# Questions at the Surface of AdhR: What Helps a Small Helical Binder?

The target is the HTH-type transcriptional regulator AdhR from Negativicutes, and the binder is a minibinder of 81 residues. Every structure and every binding outcome discussed here is computed; none has been measured at the bench.

Target sequence: MTIKEVAEKTGVSTDTLRYYERIGLLPAVPRKANGIRDYDEFFIHLVSFIQDLKSVGFSLEAILDYIKLAKLGEASSEARKQMIIEVQNILLNKIKVLYTMVEKNSYHLEHYNDVLLPQTDKLMYRFK

Starting binder sequence: MSESLSSTRMFRRYLKKVFKIVKKFNKNPNGLSKKEIKRIKDAVISGKFFSPRDPEIKKYLKELKKVLKILKKIKKKKKKK

Structure prediction before any mutation:
């Protein structure tokens, strides 16, 4: 497969795929005799794996560290699991913040006429 | 959405869990299971990756290495019989 075909299948730009190889997120990509990159299904799976971790909030630096730890084998398994737990906790905290925001906005809707509207009008005297 | 996604911070939290085993060791040096000793060994191996980045991790690893050294001496003494 060409780099363009991988980009189409994974939704990752060709520049990003080259960057992933350059920083070590991908292993060296095999080349055809003419020097053109020749991706196989392994690279589709690896790029999809990287994108899955990215989608839940891992930075590329954290994904690279995860891969480097994985090279240590079983000895790093619990440390890698802790990385997943930390991302989960961050996501749960974001949900908690969103719930708080909904509650605050619900109060503004419930008290629009007696609180938010007169408060807004009181603040407008210095706007042109 | 980059709220504290540092691998170094995540690893410090992992070491705090491993530190519960160190606390158990300090109360009873002969009371650790093989699984608990393995967890300390694994934390040292993984922590070598992070210790150049963070003085706190380096400090924790020194304590874990001390525990392993004492456990090795305890094992040698038992083998003499």
């Amino acid at each position: 497969m060409t780099i363009k075909e991988v980009a189409e299948k994974t939704g990752v730009s060709t520049d990003t795929l080259r960057y992933y190889e350059r920083i070590g997120l991908l292993p060296a990509v095999p080349r055809k005799a003419n020097g053109i990159r020749d991706y196989d299904e392994f690279f589709i799976h690896l790029v999809s794996f990287i994108q899955d971790l990215k989608s839940v909030g891992f930075s590329l630096e954290a994904i690279l560290d995860y891969i480097k730890l994985a090279k240590l084998g079983e000895a790093s398994s619990e440390a890698r699991k802790q990385m997943i737990i930390e991302v989960q906790n961050i996501l749960l905290n974001k949900i908690k913040v969103l719930y708080t925001m909904v509650e605050k906005n619900s109060y503004h809707l419930e008290h629009y006429n007696d609180v938010l509207l007169p408060q807004t009008d009181k603040l407008m005297y210095r706007f042109k | 959405m980059s709220e504290s996604l540092s691998s170094t911070r995540m690893f410090r939290r992992y070491l705090k869990k491993v530190f519960k085993i160190v606390k158990k060791f300090n109360k009873n040096p002969n009371g650790l299971s093989k699984k608990e000793i393995k967890r300390i060994k694994d934390a040292v191996i993984s922590g070598k990756f992070f210790s150049p980045r963070d003085p706190e991790i380096k400090k924790y690893l020194k304590e874990l290495k001390k525990v392993l050294k004492i456990l090795k001496k305890i094992k040698k003494k038992k083998k003499k019989k």

Look first at the site. The binder lies against helices of the target, on a surface running from Glu61 to Ile90. Part of that surface is greasy or small: Leu69, Leu72, Ala75, Ala79, Met83, Val87 and Ile90. Around these sit acids, namely Asp65, Glu74, Glu78 and Glu86, with one nearby base, Lys68.

The starting binder meets this surface with two helices and the loops beside them. On helix 1, Met10, Phe11 and Tyr14 supply bulk, Ser7 and Lys17 hydrogen-bond to target Asp65 and Gln82, and Arg13 pairs with target Glu86. On helix 2, Phe49 and Phe50 cover target Leu69, Ser46 hydrogen-bonds to the backbone of target Ala75, and Lys38 pairs with target Glu74. In the loops, Leu5 touches target Ile90 and Arg53 pairs with target Asp65.

We call the best design so far the template. Each trial edits it, and we ask what the model expects before looking at why.

## 1. Trial: Leu5Ser, Ser7Ile, Tyr14Trp, Arg53Leu

Relative to the template, is the variant carrying Leu5Ser, Ser7Ile, Tyr14Trp and Arg53Leu a tighter or a looser binder of the target?

Prediction: Looser. The template stays as it was.

In the template, binder Leu5 touches target Gly57 and Ile90, Ser7 hydrogen-bonds to Asp65, Tyr14 lies over Glu78, Ala79 and Gln82, and Arg53 pairs with Asp65. The variant's placement is too uncertain for its new contacts to be read. Two of the edits replace polar partners of an acid with greasy side chains, which may contribute, but the four cannot be separated.

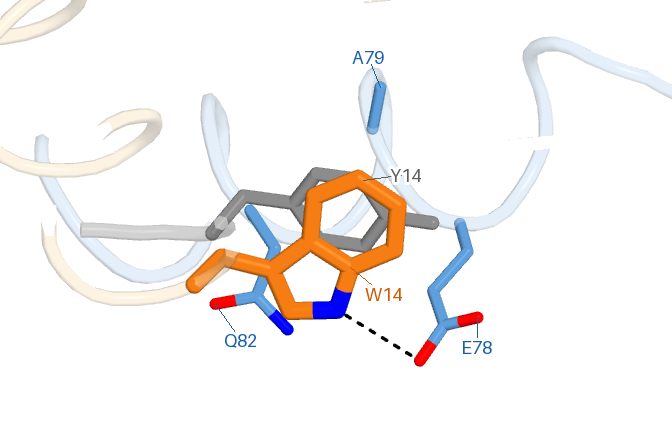
The edit Tyr14Trp near target Glu78, Ala79 and Gln82, with the old side chain in gray, the new one in orange and the target's residues in blue. The close-ups each come from a single predicted structure, whose polar contacts are dashed; the text counts only contacts that most of the models share.

## 2. Trial: Ser4Lys

If the Ser4Lys variant were made, would it lose grip on the target?

Prediction: No, its grip stays about the same. The edit is not carried forward.

Binder residue 4 sits in the loop before helix 1. Its serine only grazes target Ile90, and the lysine finds no lasting partner. With so little contact at stake, a small effect is unsurprising.

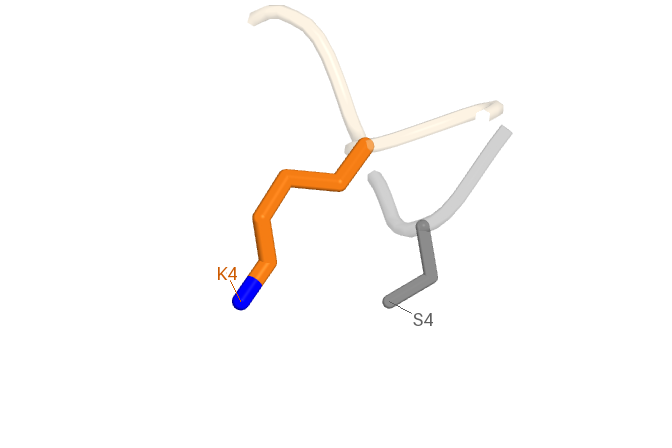
The edit Ser4Lys, with no target residue close enough to be drawn.

## 3. Trial: Ser4Leu, Arg9Lys

Would one anticipate the variant with Ser4Leu and Arg9Lys to bind the target less well than the template?

Prediction: No, comparable binding is anticipated. The template is unchanged.

At binder position 4, leucine now rests against target Ile90, greasy against greasy. At position 9, on helix 1, neither the arginine nor the lysine holds a steady contact. The added touch at the loop is evidently not enough to shift the computed result.

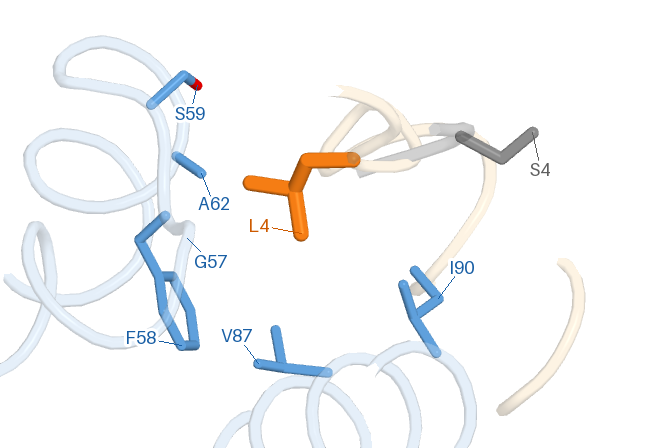
The edit Ser4Leu near target Gly57, Phe58, Ser59, Ala62, Val87 and Ile90.

## 4. Trial: Arg13Gln, Phe49Val

If the binder carried Arg13Gln and Phe49Val, would its binding to the target get stronger?

Prediction: Yes, it would get much stronger. Both edits enter the template.

Binder Arg13, on helix 1, gives up its salt bridge with target Glu86, though the glutamine still rests against that residue. On helix 2, Phe49 touched target Asp65, Lys68 and Leu69; the smaller valine keeps Lys68 and Leu69. Neighbouring Phe50 now also reaches Asp65, while Arg53 comes near the like-charged Lys68. The contact list, with a salt bridge lost, does not explain so large a gain. Nor does it say which edit matters more.

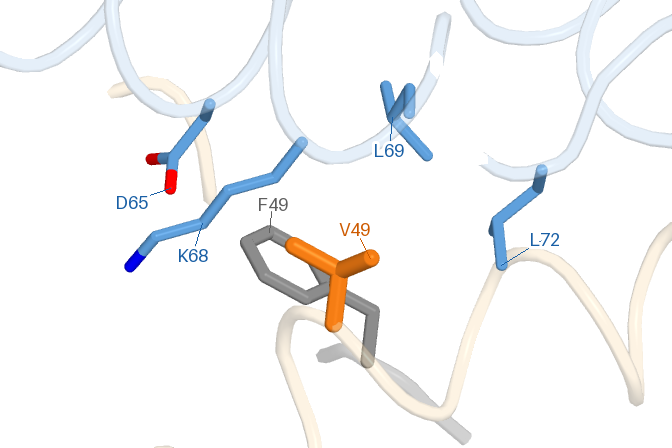
The edit Phe49Val near target Asp65, Lys68, Leu69 and Leu72.

## 5. Trial: Leu5Gln, Met10Arg

Suppose Leu5Gln and Met10Arg were introduced into the binder. What would happen to its binding?

Prediction: It would probably weaken a great deal. Neither edit is kept.

Binder Leu5 loses its contact with target Ile90. On helix 1, Met10 had covered both Met83 and Glu86; arginine keeps only Glu86. Ser7 also lets go of Ala62, and Lys17 no longer lies against Gln82, although Ile45 gains Leu72. A likely factor is that a charged side chain is a poor partner for greasy Met83, even with an acid beside it.

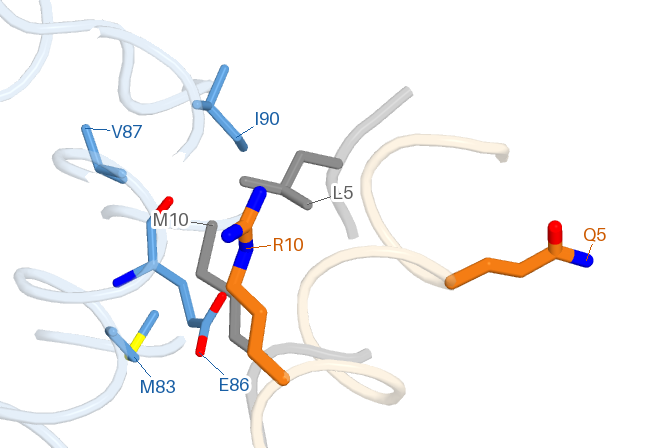
The edits Met10Arg and Leu5Gln near target Met83, Glu86, Val87 and Ile90.

## 6. Trial: Ser6Asp, Gln13Glu, Tyr14Val, Asp42Thr

Relative to the template, is the variant with Ser6Asp, Gln13Glu, Tyr14Val and Asp42Thr a tighter or a looser binder of the target?

Prediction: Much looser. The template stands.

Before the edits, binder Gln13 rests on target Glu86, Tyr14 covers Glu78, Ala79 and Gln82, and Asp42 touches Ala75 from helix 2; Ser6, in the loop, has no steady contact. Afterwards the model cannot settle on a placement, so the new contacts stay unknown. One plausible contribution is Gln13Glu, which sets an acid against the acid Glu86. The other edits could matter as much.

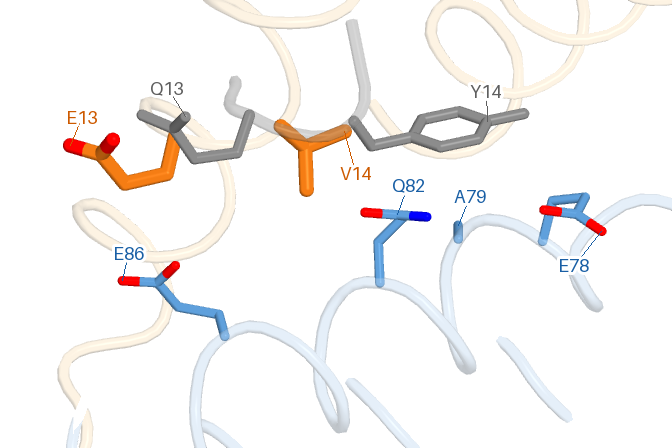
The edits Tyr14Val and Gln13Glu near target Glu78, Ala79, Gln82 and Glu86.

## 7. Trial: Arg9Trp

If the Arg9Trp variant were made, would it lose grip on the target?

Prediction: No, its grip would tighten. Trp9 joins the template.

Binder Arg9, on helix 1, had no steady partner. The tryptophan lies against target Glu86, and on helix 2 Arg39 now forms a salt bridge with Glu78. This edit stands alone, so the predicted gain belongs to it. The likely reason is size: a broad aromatic side chain makes contact where the arginine made none.

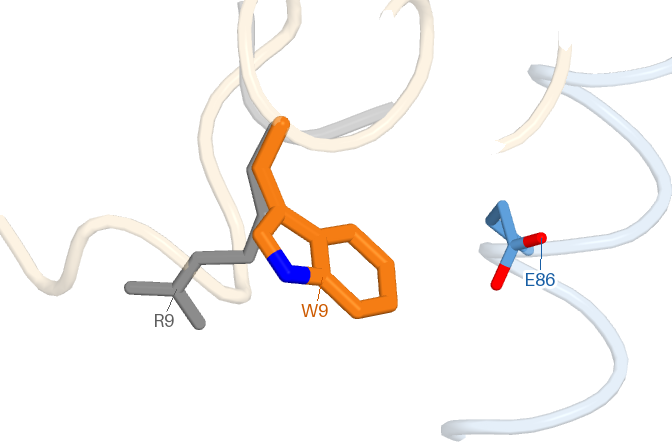
The edit Arg9Trp near target Glu86.

## 8. Trial: Ser7Trp, Phe50His

Would one anticipate the variant with Ser7Trp and Phe50His to bind the target less well than the template?

Prediction: Yes, much weaker binding is anticipated. Both edits are dropped.

Binder Ser7 is a small residue on helix 1 that touches target Ala62 and Asp65 and hydrogen-bonds to the latter. Phe50, on helix 2, covers Asp65 and Leu69. With both changed, no reliable placement emerges. Tryptophan may simply be too large for the space serine fills, though the pair cannot be untangled here.

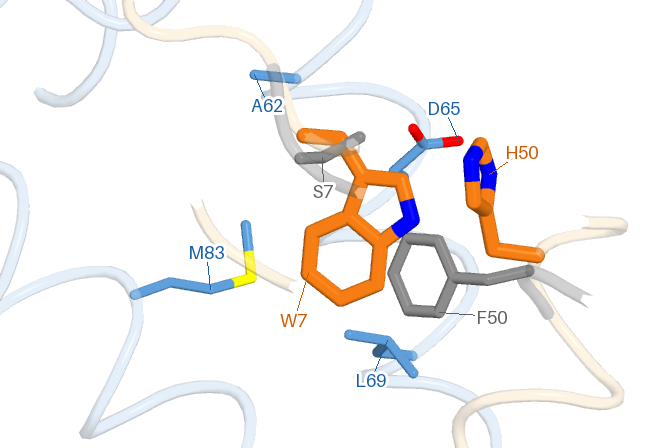
The edits Ser7Trp and Phe50His near target Ala62, Asp65, Leu69 and Met83.

## 9. Trial: Phe11Lys, Val49Ala

If the binder carried Phe11Lys and Val49Ala, would its binding to the target get stronger?

Prediction: No, it would weaken severely instead. The template keeps Phe11 and Val49.

Binder Phe11 rests on target Ala79 from helix 1, and Val49 touches Lys68 and Leu69 from helix 2. The variant's pose is too doubtful to show what replaces them. Both edits remove greasy surface, one by adding charge and the other by shrinking the side chain, and that shared loss is a reasonable suspect.

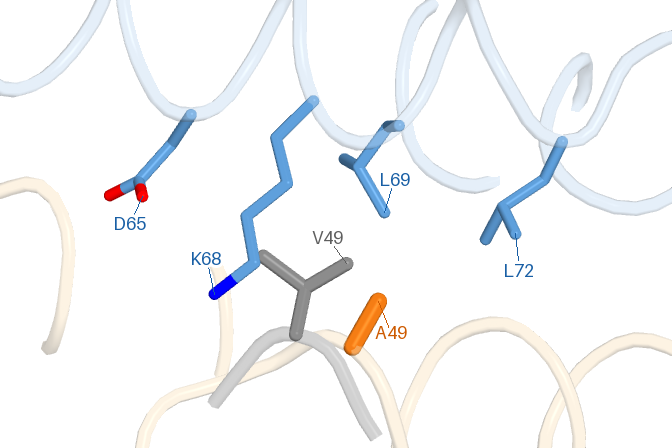
The edit Val49Ala near target Asp65, Lys68, Leu69 and Leu72.

## 10. Trial: Met10Leu, Phe11Trp, Gln13Met, Ser46Ala

Suppose Met10Leu, Phe11Trp, Gln13Met and Ser46Ala were introduced into the binder. What would happen to its binding?

Prediction: It would probably weaken by a large margin. The template is untouched.

Three of these residues line helix 1: binder Met10 on target Met83 and Glu86, Phe11 on Ala79, and Gln13 on Glu86. The fourth, Ser46 on helix 2, hydrogen-bonds through its side chain to the backbone of Ala75. Alanine cannot make that bond, which may be part of the cost. The variant's own contacts cannot be trusted, and the blame cannot be divided.

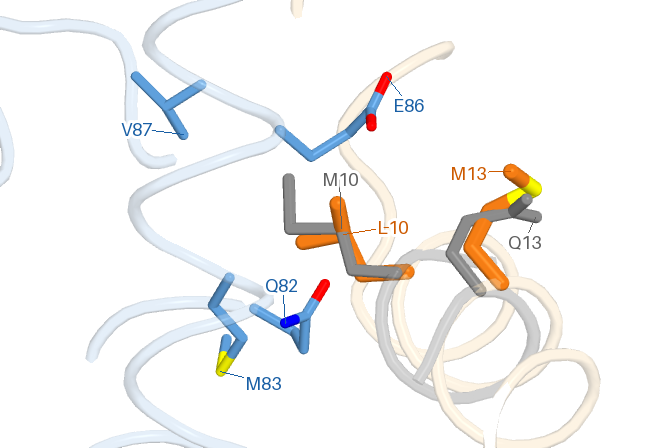
The edits Met10Leu and Gln13Met near target Gln82, Met83, Glu86 and Val87.

## 11. Trial: Lys38Ala

Relative to the template, is the Lys38Ala variant a tighter or a looser binder of the target?

Prediction: Much looser. Lys38 stays.

Binder Lys38, on helix 2, forms a salt bridge with target Glu74; alanine has no charge to offer and makes no steady contact. Other contacts move too. Asp42 leaves Ala75 for Ser76 and Glu78, hydrogen-bonding to the latter's backbone, while Phe11 loses Ala79 and Ser46 loses its hydrogen bond. As the only edit, Lys38Ala accounts for the drop, and the missing positive charge is the natural explanation.

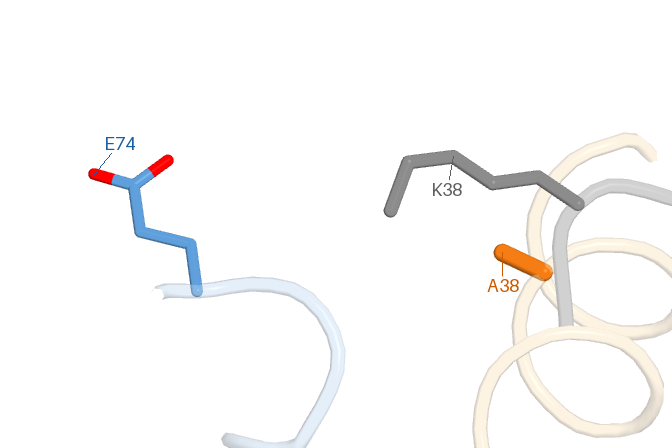
The edit Lys38Ala near target Glu74.

## 12. Trial: Leu5Tyr

If the Leu5Tyr variant were made, would it lose grip on the target?

Prediction: No, its grip stays about the same. The template keeps Leu5.

In the loop before helix 1, binder residue 5 touches target Ile90 as leucine and still does as tyrosine. Both side chains offer greasy surface to the isoleucine, which fits the unchanged forecast.

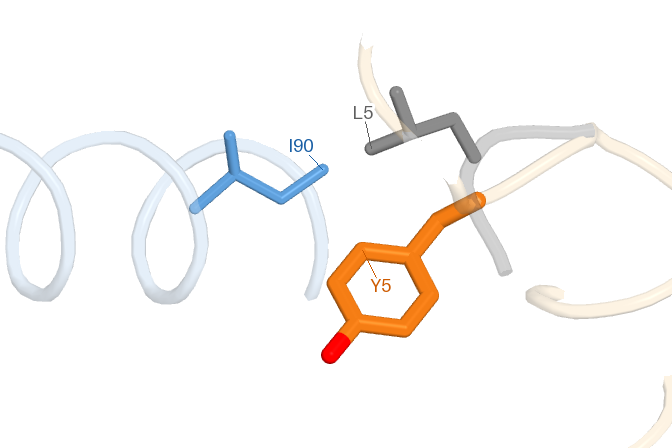
The edit Leu5Tyr near target Ile90.

## 13. Trial: Ser46Thr

Would one anticipate the Ser46Thr variant to bind the target less well than the template?

Prediction: Yes, weaker binding is anticipated. Ser46 remains.

Threonine also carries a hydroxyl, yet here the hydrogen bond from binder residue 46 to the backbone of target Ala75 disappears. The new side chain rests on Leu69 and Ser76 instead. Elsewhere on helix 2, Arg39 drops its salt bridge with Glu78, and Ile45 leaves Ala75. The extra bulk of threonine may disturb a close fit.

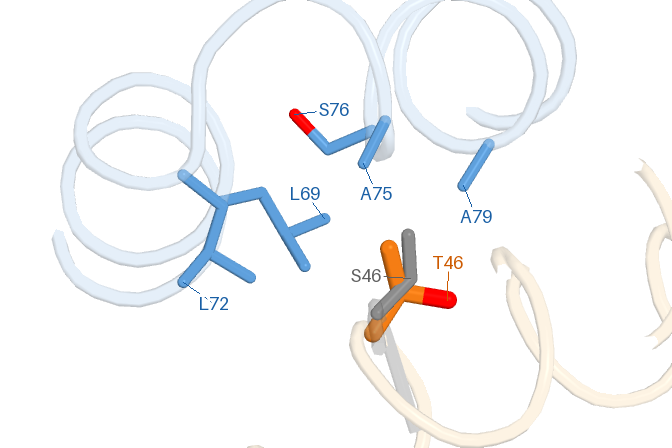
The edit Ser46Thr near target Leu69, Leu72, Ala75, Ser76 and Ala79.

## 14. Trial: Lys38Arg

If the binder carried Lys38Arg, would its binding to the target get stronger?

Prediction: No, it would weaken instead. The template keeps its lysine.

The positive charge survives, and so does the salt bridge from binder residue 38 to target Glu74. What goes is the hydrogen bond from Ser46 to the backbone of Ala75. Charge alone therefore does not satisfy this position; arginine's larger size may be what upsets the neighbourhood.

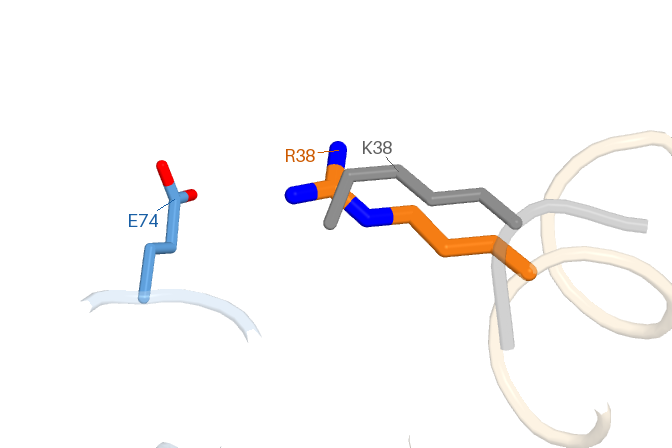
The edit Lys38Arg near target Glu74.

## 15. Trial: Met10Ile, Phe11Glu, Arg39Glu, Asp42Glu

Suppose Met10Ile, Phe11Glu, Arg39Glu and Asp42Glu were introduced into the binder. What would happen to its binding?

Prediction: It would probably weaken drastically. None of the four is adopted.

Binder Ile10 still covers target Met83 and Glu86 and adds Gln82, and Glu42 still touches Ala75. Phe11, however, gives way to a glutamate that only grazes Ala79, and residue 39 loses its salt bridge with Glu78. Gln13, Lys17 and Ser46 each lose a contact as well. Swapping a base for an acid opposite Glu78 is one likely cost, but the edits came together and share the result.

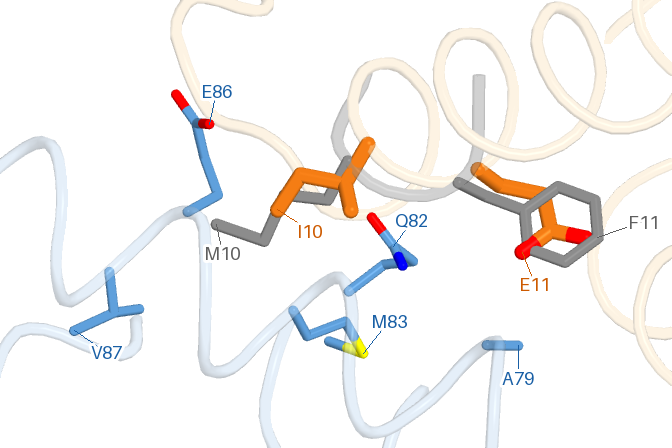
The edits Met10Ile and Phe11Glu near target Ala79, Gln82, Met83, Glu86 and Val87.

## 16. Trial: Arg53Ile

Relative to the template, is the Arg53Ile variant a tighter or a looser binder of the target?

Prediction: Looser. Arg53 is retained.

Binder Arg53, in the loop after helix 2, has a mixed position: it pairs with target Asp65 but sits near the like-charged Lys68. Isoleucine removes both effects and finds no steady contact, and Ser7 loses its touch on Ala62. The forecast suggests that the attraction to Asp65 outweighs the repulsion from Lys68.

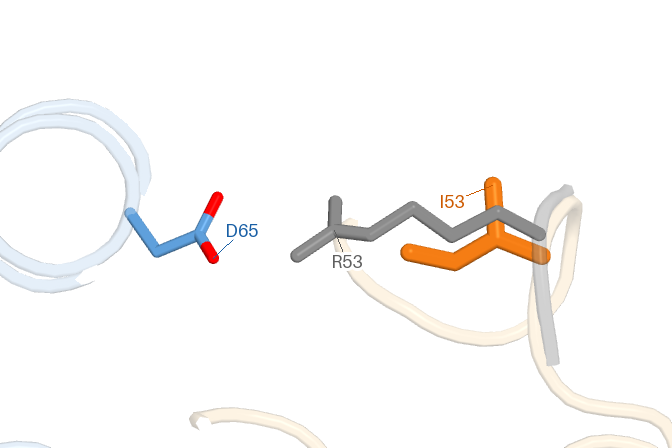
The edit Arg53Ile near target Asp65.

## 17. Trial: Glu3Pro, Ser4Lys, Leu5Gly, Asp42Asn

If the variant with Glu3Pro, Ser4Lys, Leu5Gly and Asp42Asn were made, would it lose grip on the target?

Prediction: No, its grip would tighten. All four edits enter the template.

Binder residues 3 and 4 have no steady contact before or after. Gly5 merely grazes target Ile90, where leucine had rested on it, and Asn42 still touches Ala75. On helix 1, Met10 gains Val87. One possible help is Asp42Asn, which removes a negative charge from a binder facing several acids. The contacts do not settle it, and the four edits share the credit.

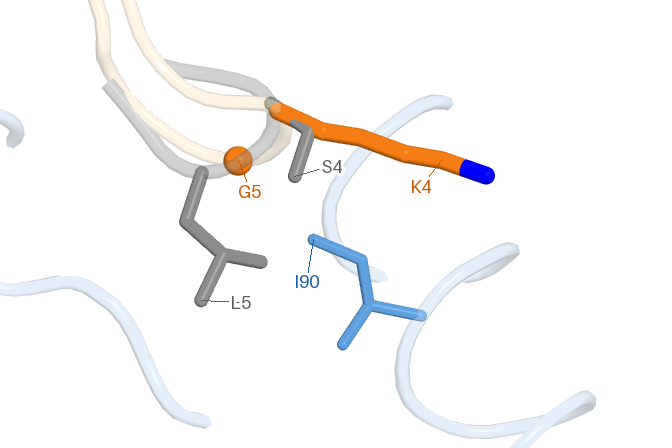
The edits Leu5Gly and Ser4Lys near target Ile90.

## 18. Trial: Met10Leu, Ser46Ala

Would one anticipate the variant with Met10Leu and Ser46Ala to bind the target less well than the template?

Prediction: Yes, weaker binding is anticipated. Met10 and Ser46 stay.

Binder Leu10 keeps all of methionine's partners: target Met83, Glu86 and Val87. Ala46 rests on Ser76 but loses the hydrogen bond to the backbone of Ala75, a probable part of the cost. Trp9 also leaves Glu86 and Lys17 loses its hydrogen bond to Gln82, while Ser7 gains Glu61. The trial does not isolate either edit.

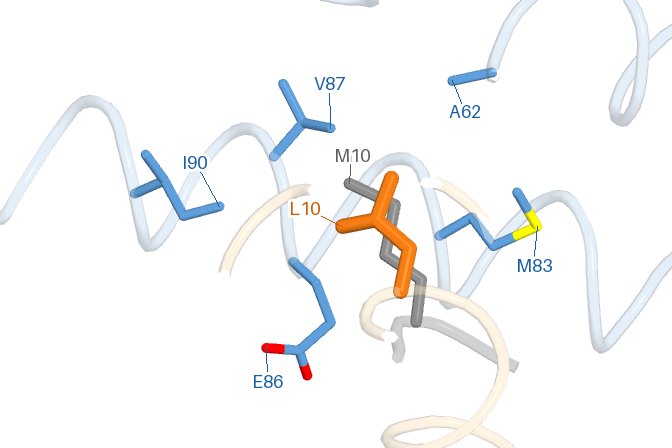
The edit Met10Leu near target Ala62, Met83, Glu86, Val87 and Ile90.

## 19. Trial: Phe50Ala

If the binder carried Phe50Ala, would its binding to the target get stronger?

Prediction: No, it would weaken instead. Phe50 remains in the template.

Binder Phe50, on helix 2, covers target Asp65 and Leu69; alanine reaches only Leu69. Arg53 also loses its salt bridge with Asp65, and Val49's new touch on Leu72 does not make up for it. The lost aromatic bulk is the likely reason.

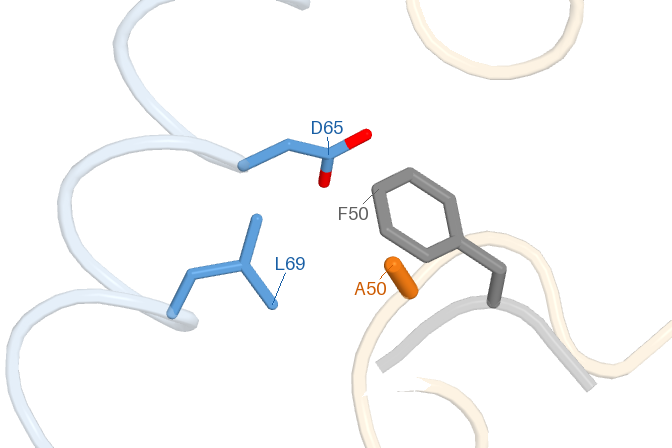
The edit Phe50Ala near target Asp65 and Leu69.

## The design that remains

The best design overall is the template set by Glu3Pro, Ser4Lys, Leu5Gly and Asp42Asn, which also carries Arg13Gln, Phe49Val and Arg9Trp. Its predicted binding is far better than that of the starting design, and its modelled interface is confident.

Final binder sequence: MSPKGSSTWMFRQYLKKVFKIVKKFNKNPNGLSKKEIKRIKNAVISGKVFSPRDPEIKKYLKELKKVLKILKKIKKKKKKK

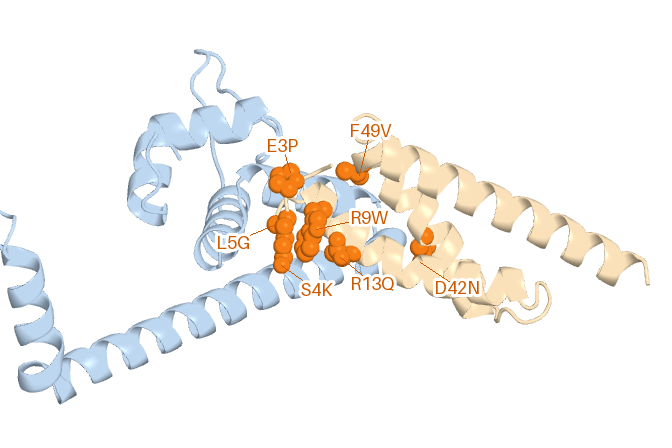
The whole final complex, with the target in pale blue, the binder in pale orange and the side chains that differ from the start as orange spheres.

## What this target wants from a binder

The predictions favor a helix 1 that brings bulk to the ridge from target Ala79 to Val87. Trp9 has the clearest support, since it was tested alone. Met10, Phe11 and Tyr14 hold the neighbouring contacts; every replacement tried there came with other edits and was predicted to weaken binding, so their individual weight is uncertain. Beside Glu86, a neutral glutamine at position 13 is favored, with the same caution. Small, polar Ser7 suits Asp65, though it too was never tested alone.

On helix 2, the predictions favor keeping Phe50 for its aromatic bulk, and Ser46 for its hydrogen bond to the backbone of Ala75; even threonine is expected to cost affinity there. Valine at position 49 belongs to a successful pair of edits. Lys38 is favored over both alanine and arginine, although its salt bridge with Glu74 is not among the contacts of the final model. In the loop that follows, Arg53 earns its place opposite Asp65 despite nearby Lys68.

Position 5 asks for little: tyrosine is expected to match leucine, and glycine sits within an improved combination. What the predictions advise against is stripping positive charge from positions 38 and 53, trimming Phe50, or enlarging Ser46. More tentatively, they also discourage placing charge at positions 10 and 11, or an acid at positions 13 and 39, where target acids lie close.